The target was the phosphate regulon sensor protein PhoR from Enterobacteriaceae, possibly just one domain of it: MVLTTEDGGIFWCNGLAQQVLGLRWPDDNGQNILNLLRYPEFTQYLKTRDFIRPLNLVLNTGRHLEIRVMPYTDQQLLMVARDVTQMHQLEGARRNFFANVSHELRTPLTVLQGYLEMMQEQPLEGATREKALHTMREQTHRMEGLVKQLLTLSKIEAAPALLLNERVDVPMMLRVVEREAQALSQQKHTFTFEVDARLSVLGNEEQLRSAISNLVYNAVNHTPAGTHITVRWQHVTHGAEFSVEDNGPGIAPEHIPRLTERFYRVDKARSRQTGGSGLGLRL

The starting design was a 94-residue minibinder: SEEREREREELDRKVARKFVAFLFEIAVRRGNPELLRILREIEREADGEMSFEEFLILLFEKLMARGLSENQAIAYIAQLLLEFIRRLMRRIER

This is the structural model for those sequences.
Amino acid sequence: MVLTTEDGGIFWCNGLAQQVLGLRWPDDNGQNILNLLRYPEFTQYLKTRDFIRPLNLVLNTGRHLEIRVMPYTDQQLLMVARDVTQMHQLEGARRNFFANVSHELRTPLTVLQGYLEMMQEQPLEGATREKALHTMREQTHRMEGLVKQLLTLSKIEAAPALLLNERVDVPMMLRVVEREAQALSQQKHTFTFEVDARLSVLGNEEQLRSAISNLVYNAVNHTPAGTHITVRWQHVTHGAEFSVEDNGPGIAPEHIPRLTERFYRVDKARSRQTGGSGLGLRL
Amino acid sequence: SEEREREREELDRKVARKFVAFLFEIAVRRGNPELLRILREIEREADGEMSFEEFLILLFEKLMARGLSENQAIAYIAQLLLEFIRRLMRRIER
Repeated sequence: MVLTTEDGGIFWCNGLAQQVLGLRWPDDNGQNILNLLRYPEFTQYLKTRDFIRPLNLVLNTGRHLEIRVMPYTDQQLLMVARDVTQMHQLEGARRNFFANVSHELRTPLTVLQGYLEMMQEQPLEGATREKALHTMREQTHRMEGLVKQLLTLSKIEAAPALLLNERVDVPMMLRVVEREAQALSQQKHTFTFEVDARLSVLGNEEQLRSAISNLVYNAVNHTPAGTHITVRWQHVTHGAEFSVEDNGPGIAPEHIPRLTERFYRVDKARSRQTGGSGLGLRL
Repeated sequence: SEEREREREELDRKVARKFVAFLFEIAVRRGNPELLRILREIEREADGEMSFEEFLILLFEKLMARGLSENQAIAYIAQLLLEFIRRLMRRIER
């Protein structure tokens, strides 16, 4: 943060402003910030006084700053600079996404398709089969990692519901989660799954699985042996509700015994299903 | 070397066709008429020589024409790629 007179005379700044803007306090007391921060964009920004919008400035150090200026008192300005360099680096990686994805995925996908086609024509057996499966599994994990890394850089996991709406069979998903939770528990917990078998939602299967799995597995991992865990999937007024509750004997009351997620797009299935046609995918 | 490059281009087109077939299956099975419409538009515009990269770029453009931002279109395509990759993993584990 920097405090200036209306004409840019510095009379205070904090330690972060010294680090980010290269100011020296108290040495720069009374200096004009326009003489210290010599960028035409910054000079024009102060001159026009269009402070409704932030200024985006690239320093000679390569830092990307978002600068906001606001009135502090009569004839005084408060300037706030935020370092957004990491955000711009993420946008650069996003812009190159398709070049990176197609280049990095081409070879492993070609290898996988080759193995799968060969195995359909002539089954492999013994050590040769196991080596091929190991190689294919490694390539698949590599590809998944690359795509997830690109998603993490963009920090974007959703599109408009109208384009990404798919019917998610939550009851089936919960059968899988139940088996995995029982295995994770190693018979130390008891479970009740109260599942409305007809209740599906519109959304993204991967995101729903992650949310549901995290809630159930956290209940297993954070409760002592002998705890009873109740998982519910039920209709509510504006959607569907998923909840995980643990009420086992001897549980200290200070932990959070009930976690709930709500989903607002309950499937009105007739209008969202186009009907099956015989398009099959074999890999 | 020219012969090896032609073979790589043919394999790349095979991968693109497999991914396209997967996307058609997803669009029909899950009742996504907008994805199905996009895929049909891409097929009409292609001359049968589309690379994997060319397909991804064209899919991106079609999604943005439907009102997705760049970030949303990238996230959607990345989710479709993850689903395709995970299907390959499930097939391998069988």

The site was largely helical. In the starting model, the binder's first helix lay against target L109, T110 and Q113, and its third gathered hydrophobic side chains around target F98. Its fourth ran along target M136, T140, V147 and L151, with salt bridges to target R94 and E144. All structures and outcomes here were computed, so each verdict reflects a prediction and not an experiment.

## Variant 1: position 30

The first edit was R to M at position 30. Binder R30 had formed salt bridges with target E166 and E205.

The variant came out about level with the starting design, which remained the current lead. The methionine found no lasting partner and the binder shifted, suggesting that those bridges were dispensable.

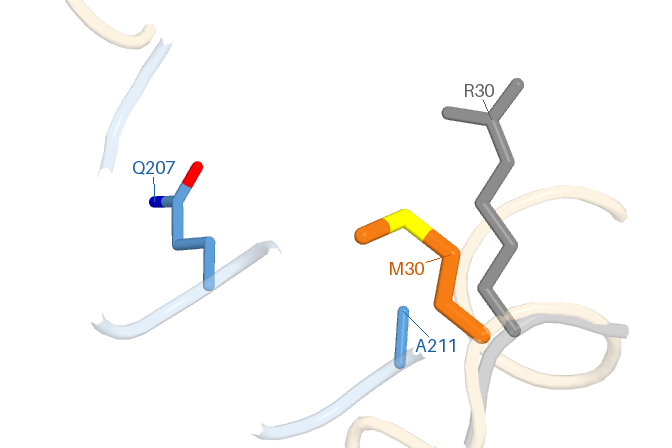
R to M at position 30 near target Q207 and A211, with the old binder laid onto the new pose; in close-ups, old side chains are gray, new ones orange and target residues blue. Each close-up shows one of several predicted models, with close polar atoms joined by dashes; the text follows the consensus of the predictions, so the two can differ.

## Variant 2: positions 78 and 83

This variant paired A to E at position 78 with E to T at position 83. Binder A78 had nestled against target F97 and L151, while binder E83 sat near the like-charged target E166.

It came out behind in the prediction and was dropped. The model could not place the binder reliably. A larger, charged side chain plausibly fitted the alanine's hydrophobic spot poorly, though the two edits were not separated.

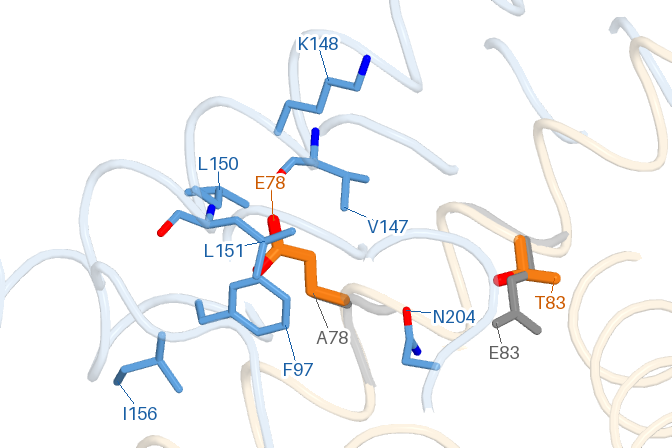
A to E at position 78 and E to T at position 83, laid onto the earlier pose, with target residues including F97 and L151.

## Variant 3: positions 68 and 89

Next came L to M at position 68 and M to K at position 89. Binder L68, in a loop, had touched target P160 and L163, and binder M89 had rested on target T140 and H141.

The prediction showed little change, so the current lead stayed. In a shifted pose, binder M68 only grazed target L163 and L164, while binder K89 bridged to target E144. The new charge pair may have offset looser packing.

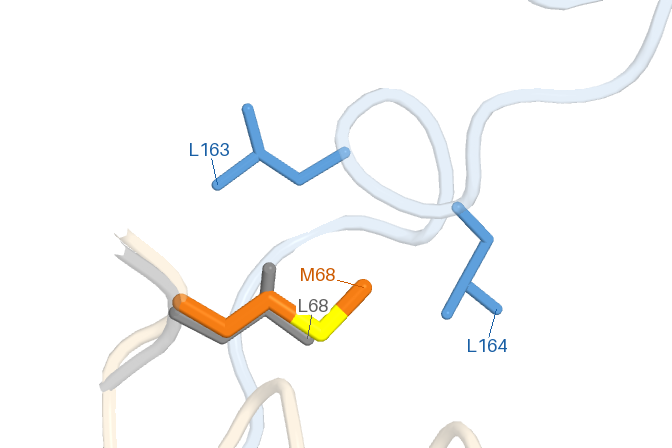
L to M at position 68 beside target L163 and L164, with the old binder laid onto the new pose.

## Variant 4: positions 60 and 77

The edits were F to V at position 60 and I to L at position 77. Both original side chains had leaned on target F98.

The result was roughly a tie, and neither edit was kept. The valine still reached target F98, while the leucine brushed target F97 and F98. This patch apparently tolerated different hydrophobic shapes.

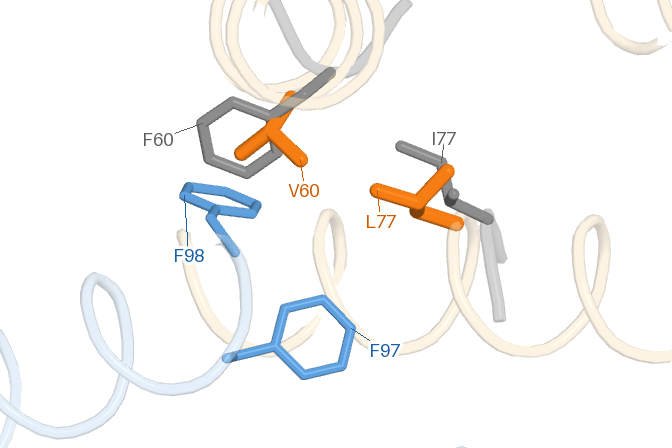
F to V at position 60 and I to L at position 77, with target F97 and F98.

## Variant 5: positions 56 and 75

Here L to M at position 56 accompanied A to I at position 75. Binder L56 had contacted target F98, and binder A75 had only skimmed target L151, I156, E157 and A158.

The pair came out ahead in the prediction and became the current lead. The methionine reached both target F98 and S102, and the isoleucine settled against target L151 and S154. As the pose shifted, the binder's first helix gained contact with target Q113 and G114. Better filling of the interface was a likely reason, although either edit could have supplied the gain.

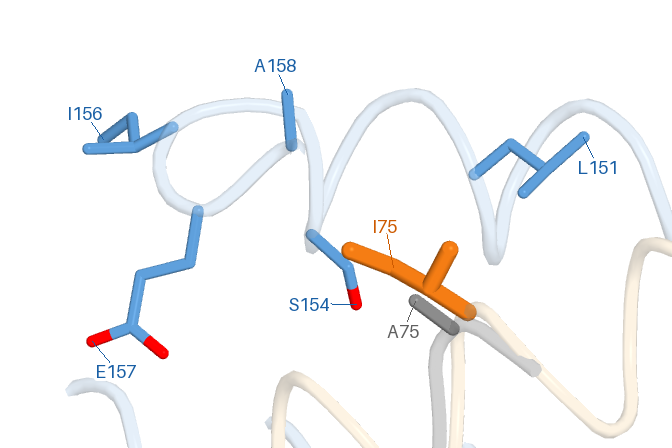
A to I at position 75, with target L151, S154, I156, E157 and A158.

## Variant 6: positions 18 and 69

This variant combined K to L at position 18 with S to N at position 69. Binder K18 had lain against target Q113, while binder S69, in a loop, had no regular partner.

It fell behind the current lead and was set aside. Its placement was too uncertain for contacts to explain why. Leucine may have suited the polar glutamine poorly, or asparagine may have disturbed the loop.

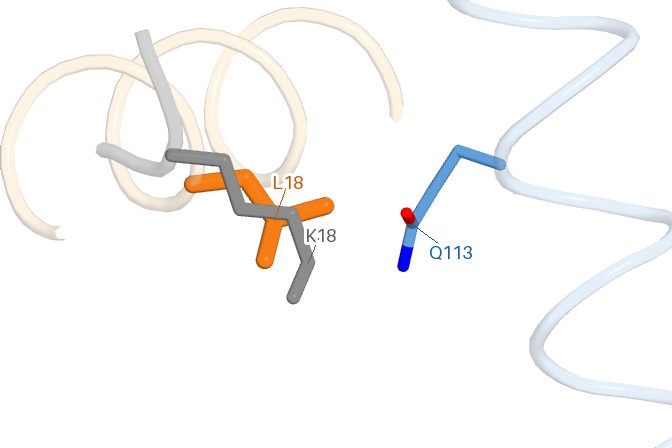
K to L at position 18, with target Q113.

## Variant 7: positions 76 and 93

The edits were Y to T at position 76 and E to D at position 93. In the current lead, binder Y76 made no consistent target contact, and binder E93 paired with target R137.

Predicted binding was essentially unchanged, and the edits were not retained. The threonine also stayed clear of the target, and the aspartate kept the salt bridge. Charge seemed to matter more than length there.

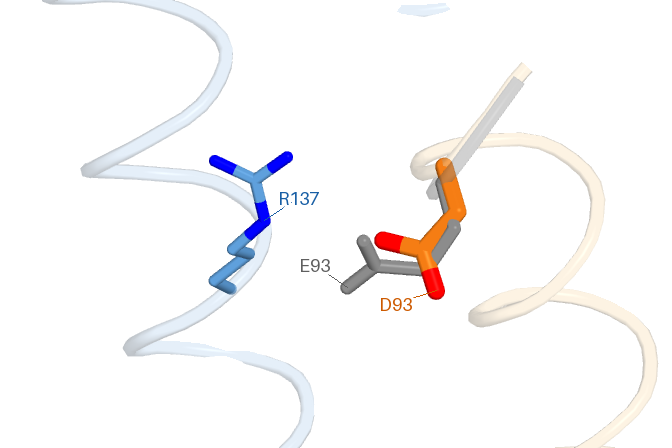
E to D at position 93, with target R137.

## Variant 8: positions 53 and 94

E to D at position 53 came with R to Q at position 94. Binder E53 had touched target S102 and hydrogen-bonded to target H103. The binder's terminal R94 had been close to another positive charge, target R129.

In the prediction this variant came out ahead, and both edits were carried forward. The aspartate kept the hydrogen bond and added a salt bridge to target R106, while the neutral glutamine lightly touched target R129. Gaining an attraction, removing a repulsion, or both could account for the result.

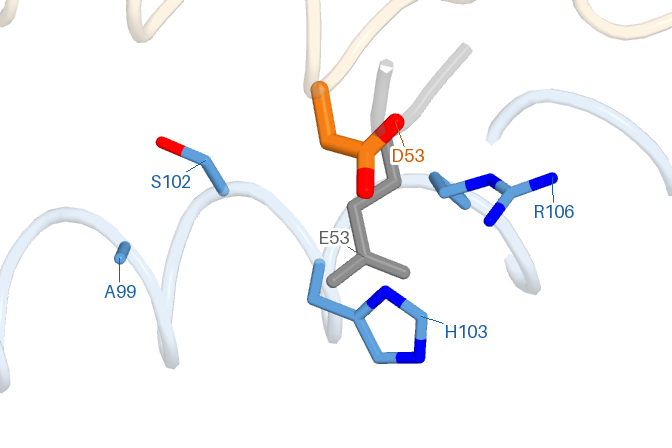
E to D at position 53, with target A99, S102, H103 and R106.

## Variant 9: positions 78 and 79

A to E at position 78 returned, now with Q to H at position 79. Binder A78 had been resting on target L151, and binder Q79 had no stable contact.

The variant ended up behind in the prediction and was discarded. The glutamate met target L150 and L151 and hydrogen-bonded to target S154, and the histidine reached target L151. However, the pose moved, breaking the salt bridge from binder D12 to target R106 and the hydrogen bond from binder D53 to target H103. Both variants carrying glutamate here had lost ground, suggesting that its bulk or charge was unwelcome.

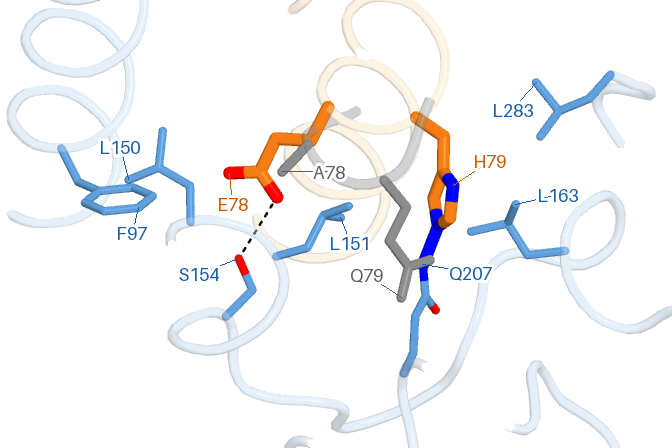
A to E at position 78 and Q to H at position 79, with target residues including L150, L151 and S154.

## Variant 10: positions 15 and 86

The next edits were V to L at position 15 and R to L at position 86. Binder V15 had fitted against target L109 and Q113. Binder R86 had bridged to target E144 while lying near the positive target K148.

This variant came out far behind in the prediction, leaving the current lead in place. No dependable binding arrangement emerged. The larger leucine may have crowded the first helix's contact, or losing the salt bridge may have outweighed any relief from repulsion.

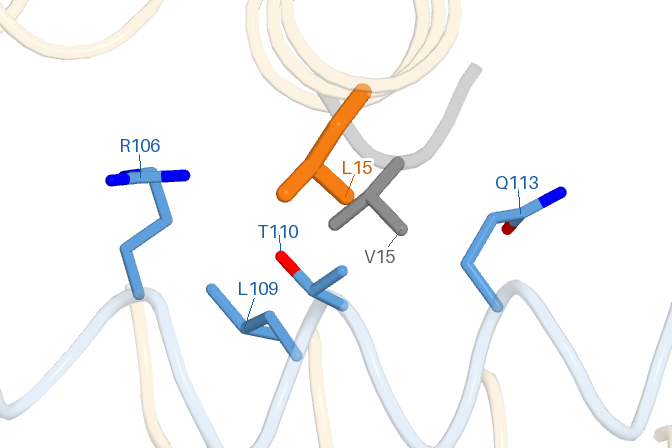
V to L at position 15, with target R106, L109, T110 and Q113.

## Variant 11: positions 33 and 72

P to Q at position 33 was tested with Q to N at position 72. Neither original residue had a persistent target contact in the current lead.

The two designs finished about even, so the edits were left out. Binder Q33 made no lasting contact, and binder N72 just reached target A161. Elsewhere, binder L88 gained contact with target L112 and binder E61 lost its bridge to target R95, changes that may have cancelled.

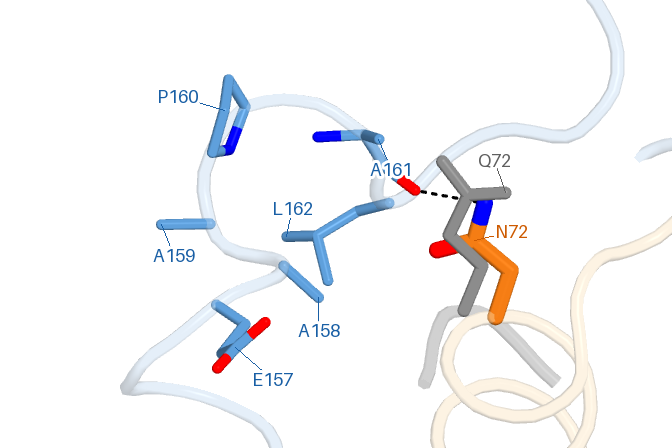
Q to N at position 72, with target E157 through L162.

## Variant 12: positions 34 and 63

This variant joined E to R at position 34 and L to M at position 63. Neither old side chain had steadily engaged the target.

It moved ahead in the prediction and became the current lead. The new residues did not engage the target either, so direct contacts did not explain the gain. The effect may have been indirect: binder M89 traded target T140 for M136, binder I92 reached target M119, and binder E93 gained a backbone hydrogen bond with target R129.

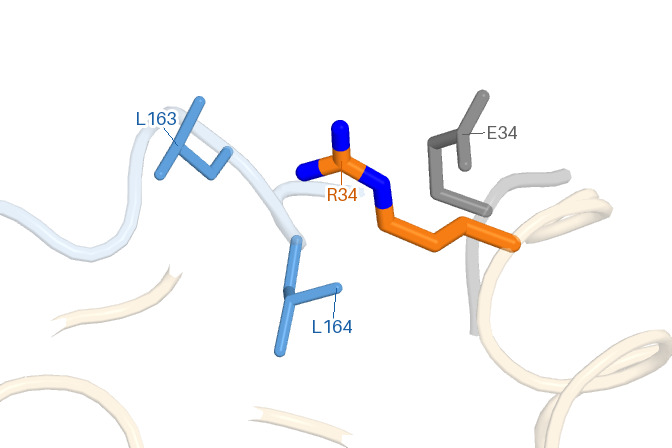
E to R at position 34, with target L163 and L164.

## Variant 13: positions 18 and 34

The edits were K to S at position 18 and R to D at position 34. Binder K18 had still been touching target Q113, and binder R34 had no fixed partner.

The prediction put this variant ahead, and both edits were kept. The serine only brushed target Q113, so the lysine's contact was evidently not essential. The aspartate touched target L164, and binder I57 and R91 gained contact with target A99 and L116, respectively. Since successive gains had involved opposite charges at position 34, no simple charge preference explained them.

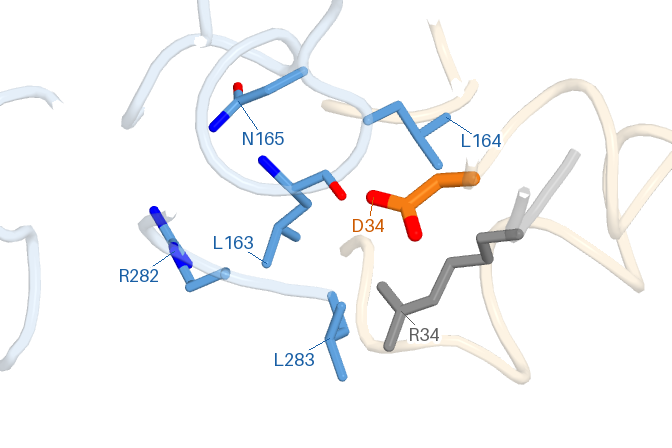
R to D at position 34, with target L163, L164, N165, R282 and L283.

## Variant 14: position 72

The single edit was Q to L at position 72. Binder Q72 had been making glancing contact with target A158, P160 and L163.

Leucine came out ahead in the prediction and was adopted. It held no steady target contact itself, although binder L11 gained contact with target Q113 and binder L68 with target L283. Leucine might have steadied the fourth helix, but its own contacts offered no explanation.

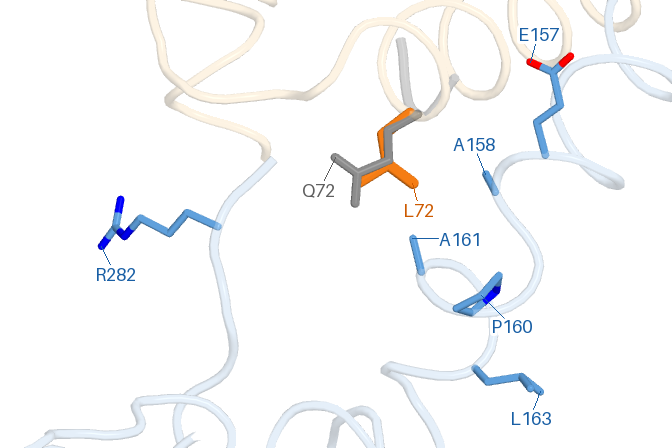
Q to L at position 72, with target residues including A158, P160 and L163.

## The resulting design

Variant 14 was the best overall, far ahead of the start in the prediction and with a confidently modelled interface. It differed from the start in having S18, D34, D53, M56, M63, L72, I75 and Q94: SEEREREREELDRKVARSFVAFLFEIAVRRGNPDLLRILREIEREADGEMSFDEFMILLFEKMMARGLSENLAIIYIAQLLLEFIRRLMRRIEQ

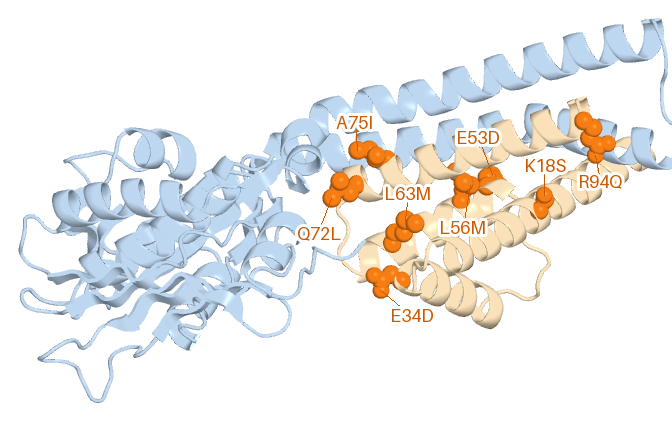
The final complex, with the target pale blue, the binder pale orange and side chains that differ from the start as orange spheres.

## What the target wants from a binder

The predictions favored broad hydrophobic coverage. Binder M56, F60, I74 and I77 surrounded target F98, while binder I75 and A78 covered target L151. Binder L81, L82, I85, M89 and I92 continued that strip over target V147, M143 and M136, and binder L11, V15 and F52 covered the stretch from target L105 to G114.

Around this packing, the models favored complementary charges: acids at binder positions 12 and 53 for target R106, at 61 for target R95, at 70 for target R94 and at 93 for target R137. Basic binder residues K14 and R86 met target E117 and E144. A neutral side chain at binder position 94 avoided a like charge beside target R129.

The predictions argued most consistently against glutamate at binder position 78, and most strongly against leucines at 15 and 86 together. Leucine at 18 with asparagine at 69 also fared poorly. These edits were all tested in pairs, so individual blame remains uncertain. The only gain traced to a single edit came from leucine at binder position 72, so positions without steady target contact also deserve testing.